# Side-chain changes in a minibinder against a bacterial protein tyrosine phosphatase

The starting design was a 67-residue minibinder that rested a helix and several strands against a protein tyrosine phosphatase from an Acidobacteriota bacterium, mostly on the enzyme's loops. All structures and outcomes described here were computed by a predictive model, and binding was never measured.

Target sequence: MEDPAREHILFVCTANVDRSRTAEDLYRDDPRFEVRSAGTAPFAKNPLTRELLQWADRVFVMCEKEDRHHTLIKLRFPDTDRPVVDLDVEDRWPRGDPELVRRVLRSLRPYLGAPRQKGDRRH

Starting binder sequence: MKEITIRLRKDKKSDEYLVKINDPVVPVTKRSFKNLIKILREKLGPKVSDKNVVIKVKDGKVELIEQ

Modelled complex:
């Protein structure tokens, strides 16, 4: 059964191997969100598409300064007008590394709060 | 429909890793570059160069142009 109240969140890095997948992992079971991840490289593990950008309510890129993620979105999809937030998380750690997890959570806290677990609900 | 030509190379002078997507050139991190080469090797075979490789992407298909 589809839950139309869930907000759609898209995480974007370059190859879609480490950073954006870590962010997706952290929020995968959160009942507030439906989360996906993609990469700016056209041959990334899950390449960013116009359809993904249109699906998302909010887009979070990992690092404009180092990887030009927001710039690349504008270059490849110039007619797509989605607000993009830059998390400024550099490409230093593999998927799931504790330091990467800490940095991703810190950067996302003002926007998404802490991740909630499946079945973790407040009444 | 849209064809994208991509060059991946390491610039010897600056020790930067570069990706050109049609135009312009965008620097990438060493980690991202290695991940991208690994993806290409999964798609195209283990002998794909990590020095200077040009590919074409069209309709979700990857073709090796030079290395």
């Amino acid at each position: 059964m589809e839950d139309p109240a869930r907000e759609h969140i898209l995480f974007v890095c370059t190859a879609n191997v480490d950073r954006s997948r870590t962010a997706e992992d952290l929020y995968r079971d959160d009942p507030r969100f439906e989360v996906r991840s993609a990469g700016t490289a056209p041959f990334a593990k899950n390449p960013l598409t116009r359809e993904l950008l249109q699906w998302a309510d909010r887009v979070f890129v990992m690092c404009e300064k180092e990887d030009r993620h927001h710039t690349l979105i504008k270059l490849r999809f110039p007619d797509t007008d989605r607000p993009v937030v830059d998390l400024d998380v550099e490409d230093r750690w593999p998927r799931g590394d504790p330091e990467l997890v800490r940095r991703v959570l810190r950067s996302l806290r003002p926007y998404l709060g802490a991740p909630r677990q499946k079945g973790d609900r407040r009444h | 429909m849209k064809e994208i030509t991509i060059r991946l190379r390491k610039d010897k002078k600056s020790d930067e890793y570069l990706v050109k997507i049609n135009d312009p050139v965008v620097p990438v991190t060493k980690r991202s570059f290695k991940n991208l080469i690994k993806i290409l090797r999964e798609k195209l075979g283990p002998k794909v160069s990590d020095k200077n490789v040009v590919i074409k992407v069209k309709d979700g298909k990857v073709e090796l142009i030079e290395q």

The binder's Ile4, Ile6, Leu8, Ile21, Ile55 and Val57 on the strands, with Leu36, Ile39 and Leu40 on the helix, gathered around the target's Pro42 and Phe43. Its Thr29, Arg31, Ser32 and Asn35 formed a polar patch facing target Asp18 and Asp91, while Pro24 and Val26 on its third strand lay against the target helix carrying Leu72 and Leu75.

## The helix and the strands beside it

The first variant, Ile4→Leu/Thr29→Asn/Arg31→Lys/Ile39→Gln, was far less likely to bind than the starting design, by the model. Binder Thr29 had hydrogen-bonded to target Asp91, and Arg31 had formed a salt bridge with target Asp18, while the isoleucines covered the target's Pro42 and Phe43. The variant could not be placed reliably, and no single change could be blamed.

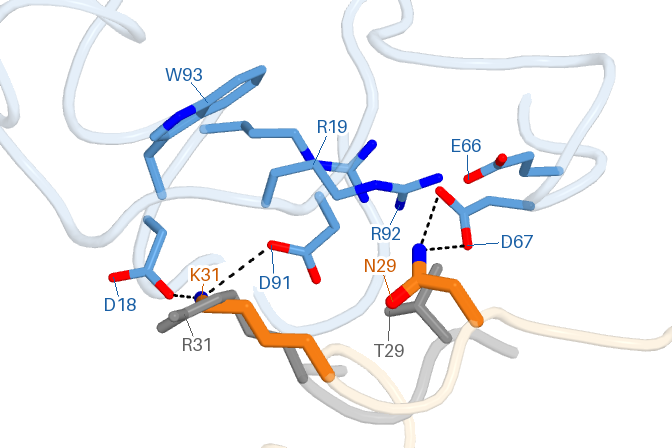
Arg31→Lys and Thr29→Asn near target Asp18, Glu66 and Asp91, with old side chains gray, new ones orange and target residues blue. In every panel, a dashed line is a polar contact in that particular model; the text follows the consensus of the predictions, so the two can differ.

Ile6→Tyr/Asn35→Trp/Ile39→Val/Leu40→Phe was predicted to destabilize the complex severely. The original aliphatic residues had all touched target Phe43, and Asn35 had hydrogen-bonded to target Asp18. No dependable arrangement emerged, perhaps because the aromatic rings crowded a closely fitted surface.

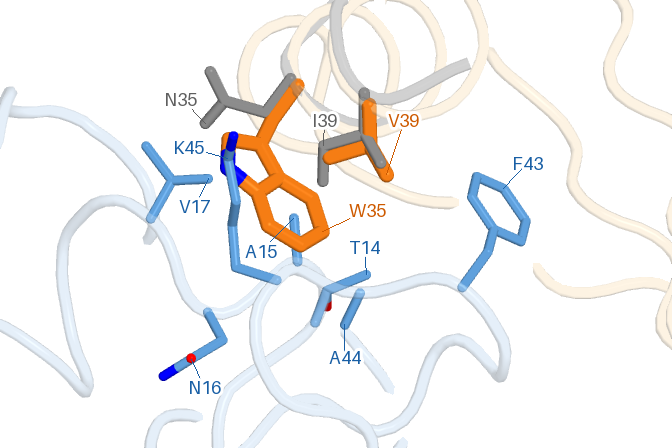
Asn35→Trp and Ile39→Val, laid onto the parent's pose, near target Val17 and Phe43.

Val19→Ile, in the second strand, was predicted to be helpful. Valine had made no lasting target contact, whereas isoleucine just reached target Ala41, and binder Val57 gained contact with target Phe43. The extra carbon may have filled space at the edge of the hydrophobic patch. This variant became the parent, the design on which further changes were made.

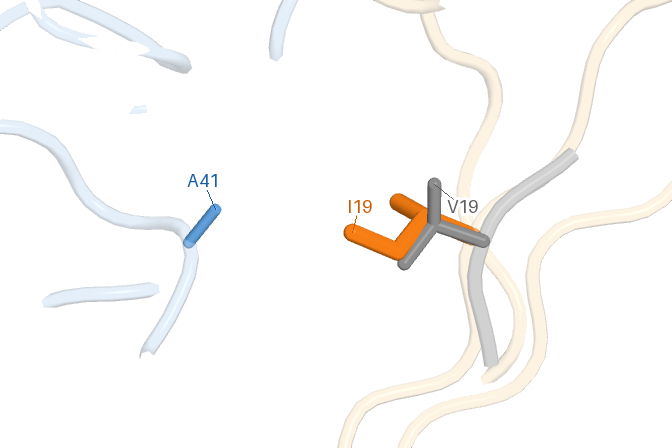
Val19→Ile beside target Ala41.

Thr29→Tyr/Asn35→Arg/Leu36→Ala/Ile55→Met was far inferior to the new parent by the score. Binder Leu36 had lain against target Ala15, Ala41 and Phe43, which alanine could hardly span, and the hydrogen-bonding groups at 29 and 35 were replaced too. With the binder's placement uncertain, these remained only possible causes.

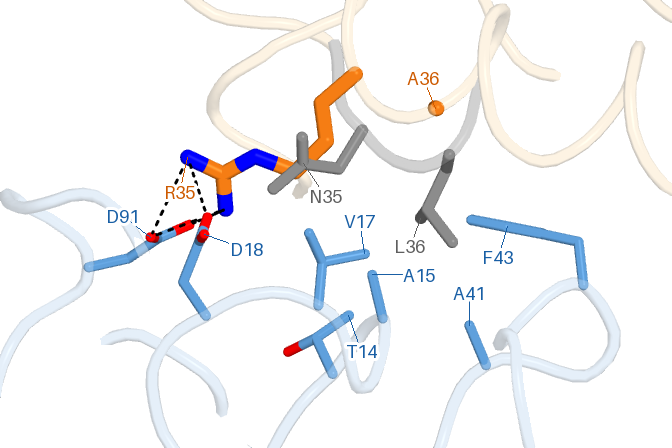
Asn35→Arg and Leu36→Ala near target Ala15, Asp18 and Phe43.

## The third strand and the adjoining loop

Val28→Ile was predicted to be harmless but no improvement, and the parent was retained. Either side chain at this loop position only grazed target Thr14. Binder Arg31 gained a salt bridge to target Asp91, without evident benefit.

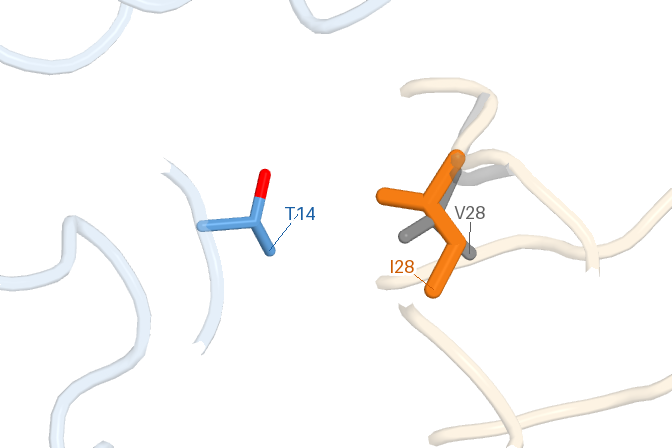
Val28→Ile beside target Thr14.

With Pro27→Asp, the design was less likely to bind, by the model. Both residues made only marginal contact with target Glu66. A carboxylate near that glutamate may have been repelled, or the third strand may have missed proline's rigidity.

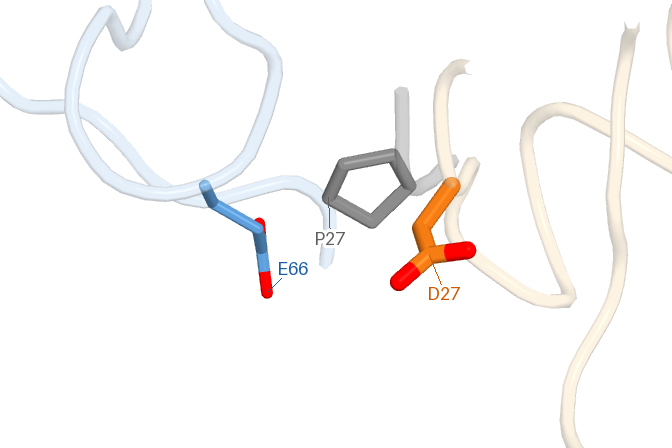
Pro27→Asp beside target Glu66.

Pro27→Ala/Ser32→Asp/Leu36→Ala/Val57→His was predicted to be very harmful. Binder Ser32 had hydrogen-bonded to target Asp91, an unpromising partner for another aspartate, while Leu36 and Val57 had given target Phe43 nonpolar cover. Repulsion and lost packing were both plausible, but there was no trustworthy structure to distinguish them.

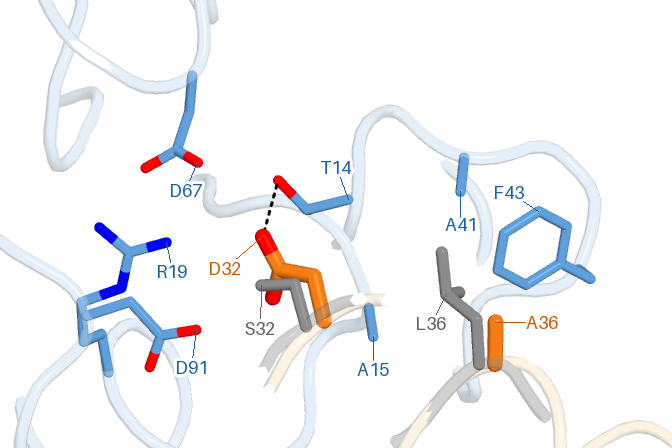
Ser32→Asp and Leu36→Ala near target Thr14, Phe43 and Asp91.

## The helix face and the Phe43 pocket

Arg31→Gln/Leu40→Val made the design much less likely to bind, by the model, and left its position unresolved. Binder Arg31 had paired with target Asp18 and stretched along target Asp91 to Pro94, hydrogen-bonding to the backbone of Arg92. Glutamine lacks that charge and reach, and valine may have fallen short of target Phe43, which Leu40 had touched.

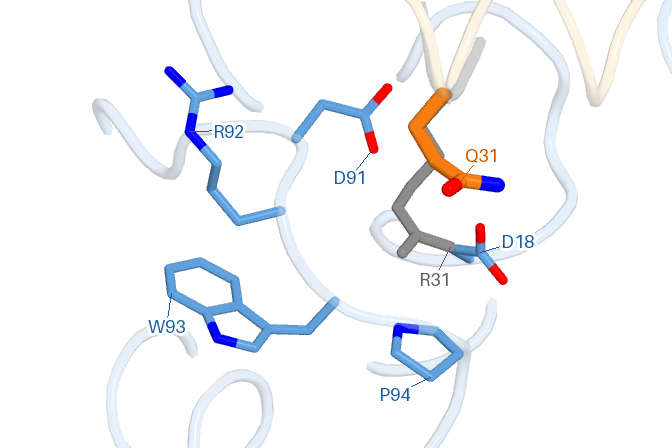
Arg31→Gln, laid onto the parent's pose, near target Asp18, Asp91 and Trp93.

Ile4→Val/Leu8→Gln/Leu36→Val/Ile39→Val was greatly inferior by the score. Each change shortened a side chain that had met target Pro42 or Phe43, or made it polar. The model found no convincing complex, consistent with erosion of the binder's hydrophobic pocket.

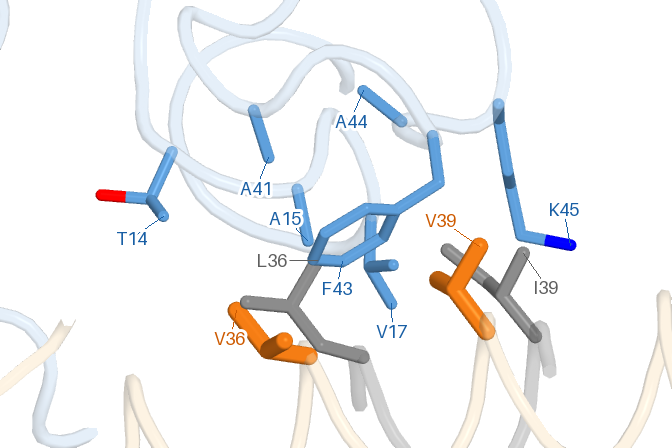
Ile39→Val and Leu36→Val near target Ala15, Ala41 and Phe43.

Ile39→Val alone was predicted to destabilize the complex strongly. Valine still met target Phe43 and Ala44 but no longer reached Lys45. Binder Leu36 also exchanged target Ala41 for Thr14, and binder Val57 lost target Phe43. One carbon of isoleucine thus appeared to help seat the surrounding pocket, and its removal may have contributed to the earlier results with Val39.

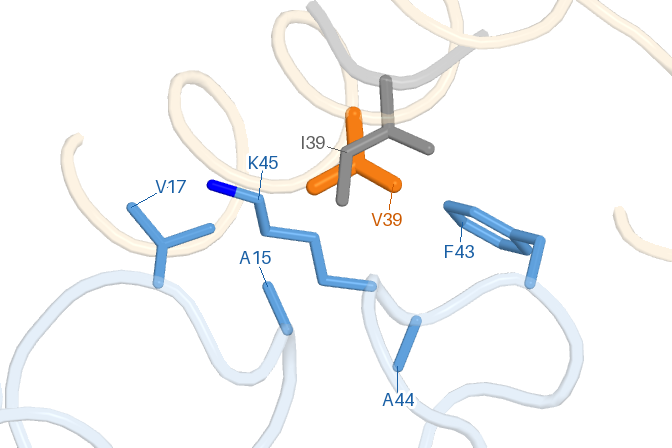
Ile39→Val beside target Phe43, Ala44 and Lys45.

Ile4→Tyr/Val26→Tyr/Val28→Ser/Leu40→Met was predicted to do substantial harm. Binder Ile4 had rested on target Pro42, Val26 on target Arg68 and Leu72, and Leu40 on target Phe43. The tyrosines may have been too bulky for these sites, although the complex was too uncertain to show it.

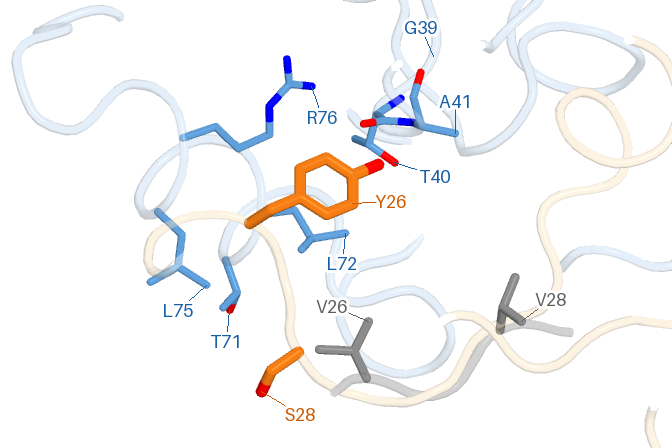
Val26→Tyr and Val28→Ser, laid onto the parent's pose, with target Thr40, Leu72 and Leu75.

## The acidic patch from Glu66 to Asp91

Ile6→Val/Val28→Ile/Thr29→Ser/Lys51→Arg was predicted to stabilize the complex and became the parent. Where binder Thr29 had hydrogen-bonded to target Asp91, Ser29 bonded to target Asp67 and, backbone to backbone, to Glu66. Ile28 now leaned on target Asp67, Val6 kept target Pro42 and Phe43, and Arg51, like the lysine, had no steady target partner.

Elsewhere, binder Ile21, Arg31 and Ser32 gained interactions with target Arg76, Asp91 and Thr14, respectively, while Leu8 lost target Phe43 and Arg31 lost target Pro94. The smaller serine may have let the loop settle closer, but it was not tested alone, and Ile28 by itself had been neutral.

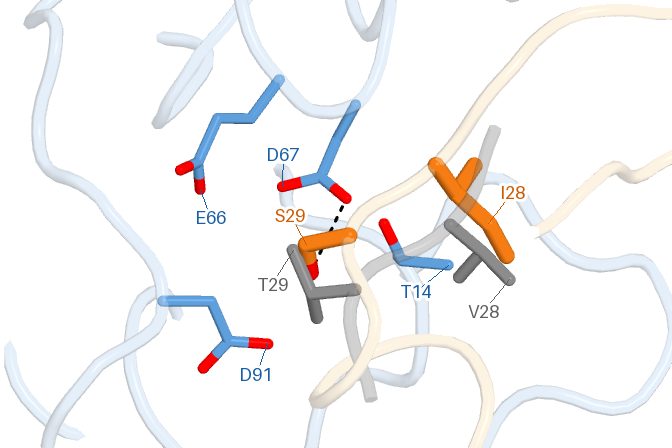
Thr29→Ser and Val28→Ile near target Glu66, Asp67 and Asp91.

Against this parent, Val26→Tyr/Ile28→Arg/Arg31→Lys/Ile39→Ser was far less likely to bind, by the model. Binder Arg31 had bridged target Asp18 and Asp91, a geometry that lysine's amine may not reproduce, and serine removed most of Ile39's nonpolar surface beside target Phe43. No reliable docked arrangement remained to confirm either explanation.

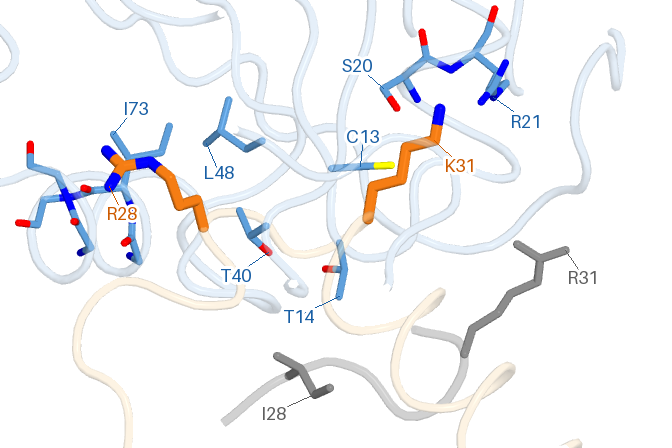
Arg31→Lys and Ile28→Arg, laid onto the parent's pose, with target Thr14, Arg21 and Leu72.

Pro24→Leu/Arg31→Phe/Ser32→Asn/Asn35→Val was inferior by the score. Phe31 touched target Asp91 but could form no salt bridges, Asn32 kept hydrogen bonds to target Thr14 and Asp67 but not Arg19 or Asp91, and Val35 gave up the bond to target Asp18. Binder Val6, Pro27 and Ser29 also lost contacts. Leu24 reached target Arg76 as well as Leu75, but the polar losses probably outweighed any benefit.

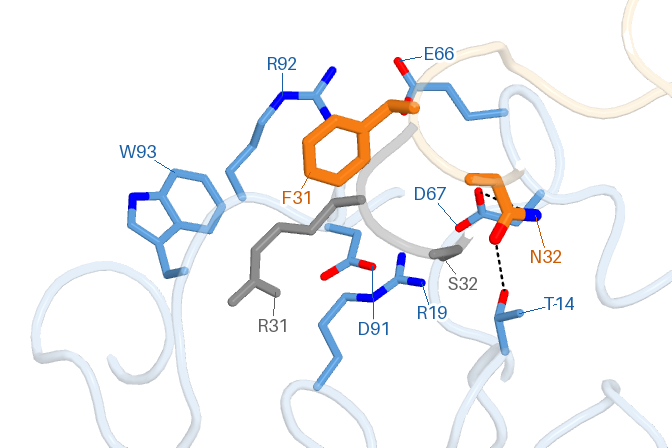
Ser32→Asn and Arg31→Phe near target Thr14, Asp67 and Asp91.

Ile28→Met/Arg31→Ile/Leu40→Lys/Ile55→Phe was predicted to be highly destabilizing. It removed the arginine that had paired with the target's aspartates, and put charge and bulk where binder Leu40 and Ile55 had flanked target Phe43. Any of these might explain why the model could not settle on a placement.

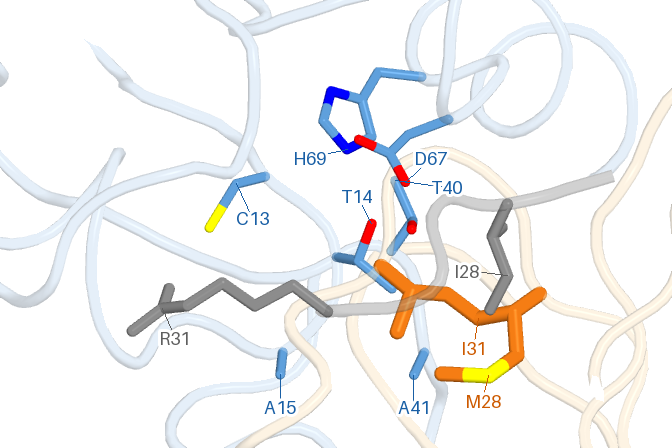
Arg31→Ile and Ile28→Met, laid onto the parent's pose, with target Thr14, Ala41 and Asp67.

## The rim and the hydrophobic core

Leu18→Phe/Pro24→Ile was superior by the score and was carried forward as the parent. Proline had touched only target Leu75, whereas Ile24 also lay against Arg76, whose side chain offers a nonpolar stem. Binder Leu8 regained target Phe43 and Ile19 settled onto target Ala41, although Ser32 lost its bonds to target Thr14 and Arg19. Position 18 had no persistent target contact, making Ile24 the likelier contributor, though an indirect effect of Phe18 was not excluded.

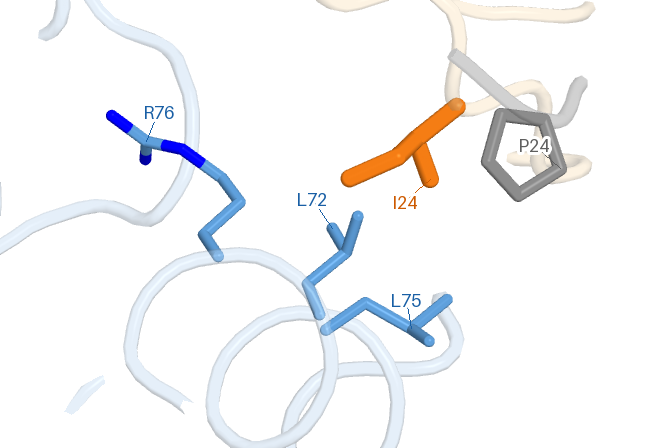
Pro24→Ile beside target Leu72, Leu75 and Arg76.

Asn35→Ser/Ile55→Arg was predicted to be severely harmful. Asn35 had contacted target Val17 and hydrogen-bonded to Asp18, both of which the shorter serine merely brushed. Arg55 lost the contact that isoleucine had made with target Phe43. Either loss could have mattered, and a new contact between binder Ser29 and target Asp91 did not compensate.

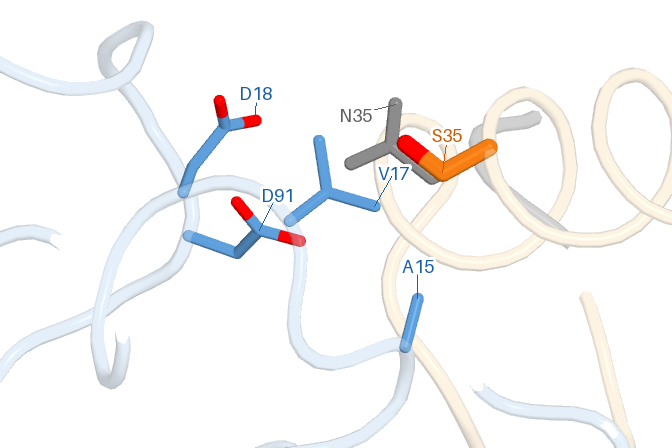
Asn35→Ser near target Ala15, Val17 and Asp18.

Arg7→Asp/Phe18→Leu/Ile19→Leu/Ile28→Thr was about level with the parent by the score and was not adopted. Thr28 gained a hydrogen bond to target Asp67, as did binder Ser32 to target Arg19, while Leu19 left target Ala41 and binder Leu8 left target Phe43. Positions 7 and 18 stayed off the interface. The polar gains may have offset the lost packing.

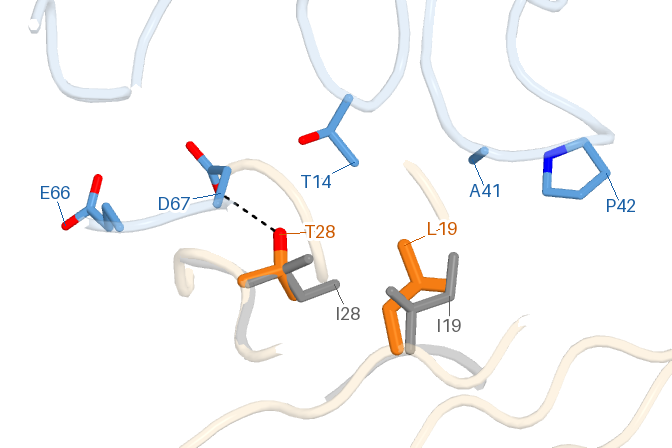
Ile28→Thr and Ile19→Leu near target Thr14, Ala41 and Asp67.

Leu40→Phe left the design much less likely to bind, by the model. The new ring still met target Phe43, but binder Val57 lost target Pro42, while Ser29 gained contact with target Asp91. These modest shifts did not fully explain so large an effect, although the rigid ring may have distorted the pocket.

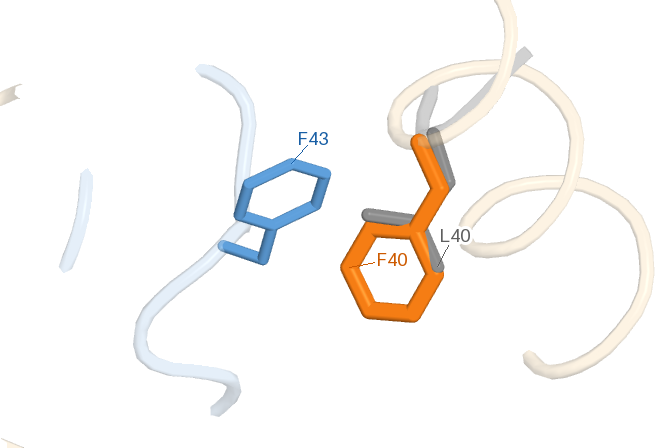
Leu40→Phe beside target Phe43.

## The interface as a whole

The best design carried Ile6→Val/Leu18→Phe/Val19→Ile/Pro24→Ile/Val28→Ile/Thr29→Ser/Lys51→Arg. It was far superior to the starting design by the score, and its interface was predicted with confidence.

Final binder sequence: MKEITVRLRKDKKSDEYFIKINDIVVPISKRSFKNLIKILREKLGPKVSDRNVVIKVKDGKVELIEQ

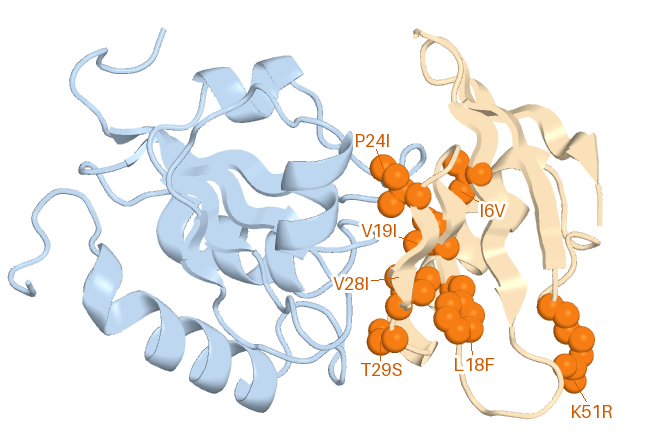
The final complex, with the target pale blue, the binder pale orange and side chains that differ from the start as orange spheres.

The predictions favored a closely fitted aliphatic pocket around target Ala41, Pro42 and Phe43, built from binder positions 4, 6, 8, 19, 21, 36, 39, 40, 55 and 57. Single changes gave the clearest evidence: isoleucine was preferred to valine at 19 and 39, and leucine to phenylalanine at 40.

Opposite the target's Asp18, Asp67 and Asp91, they favored arginine at binder position 31 and compact hydrogen-bonding residues, namely Ser29, Ser32 and Asn35, although this evidence came from combined changes. At the rim, nonpolar Ile24 and Val26 suited the target helix, while positions 7, 18 and 28 appeared more tolerant. The predictions argued against shortening Ile39, adding aromatic bulk or charge to the pocket, replacing Pro27 with an acid near target Glu66, and stripping the binder's helix of its partners for the target's aspartates.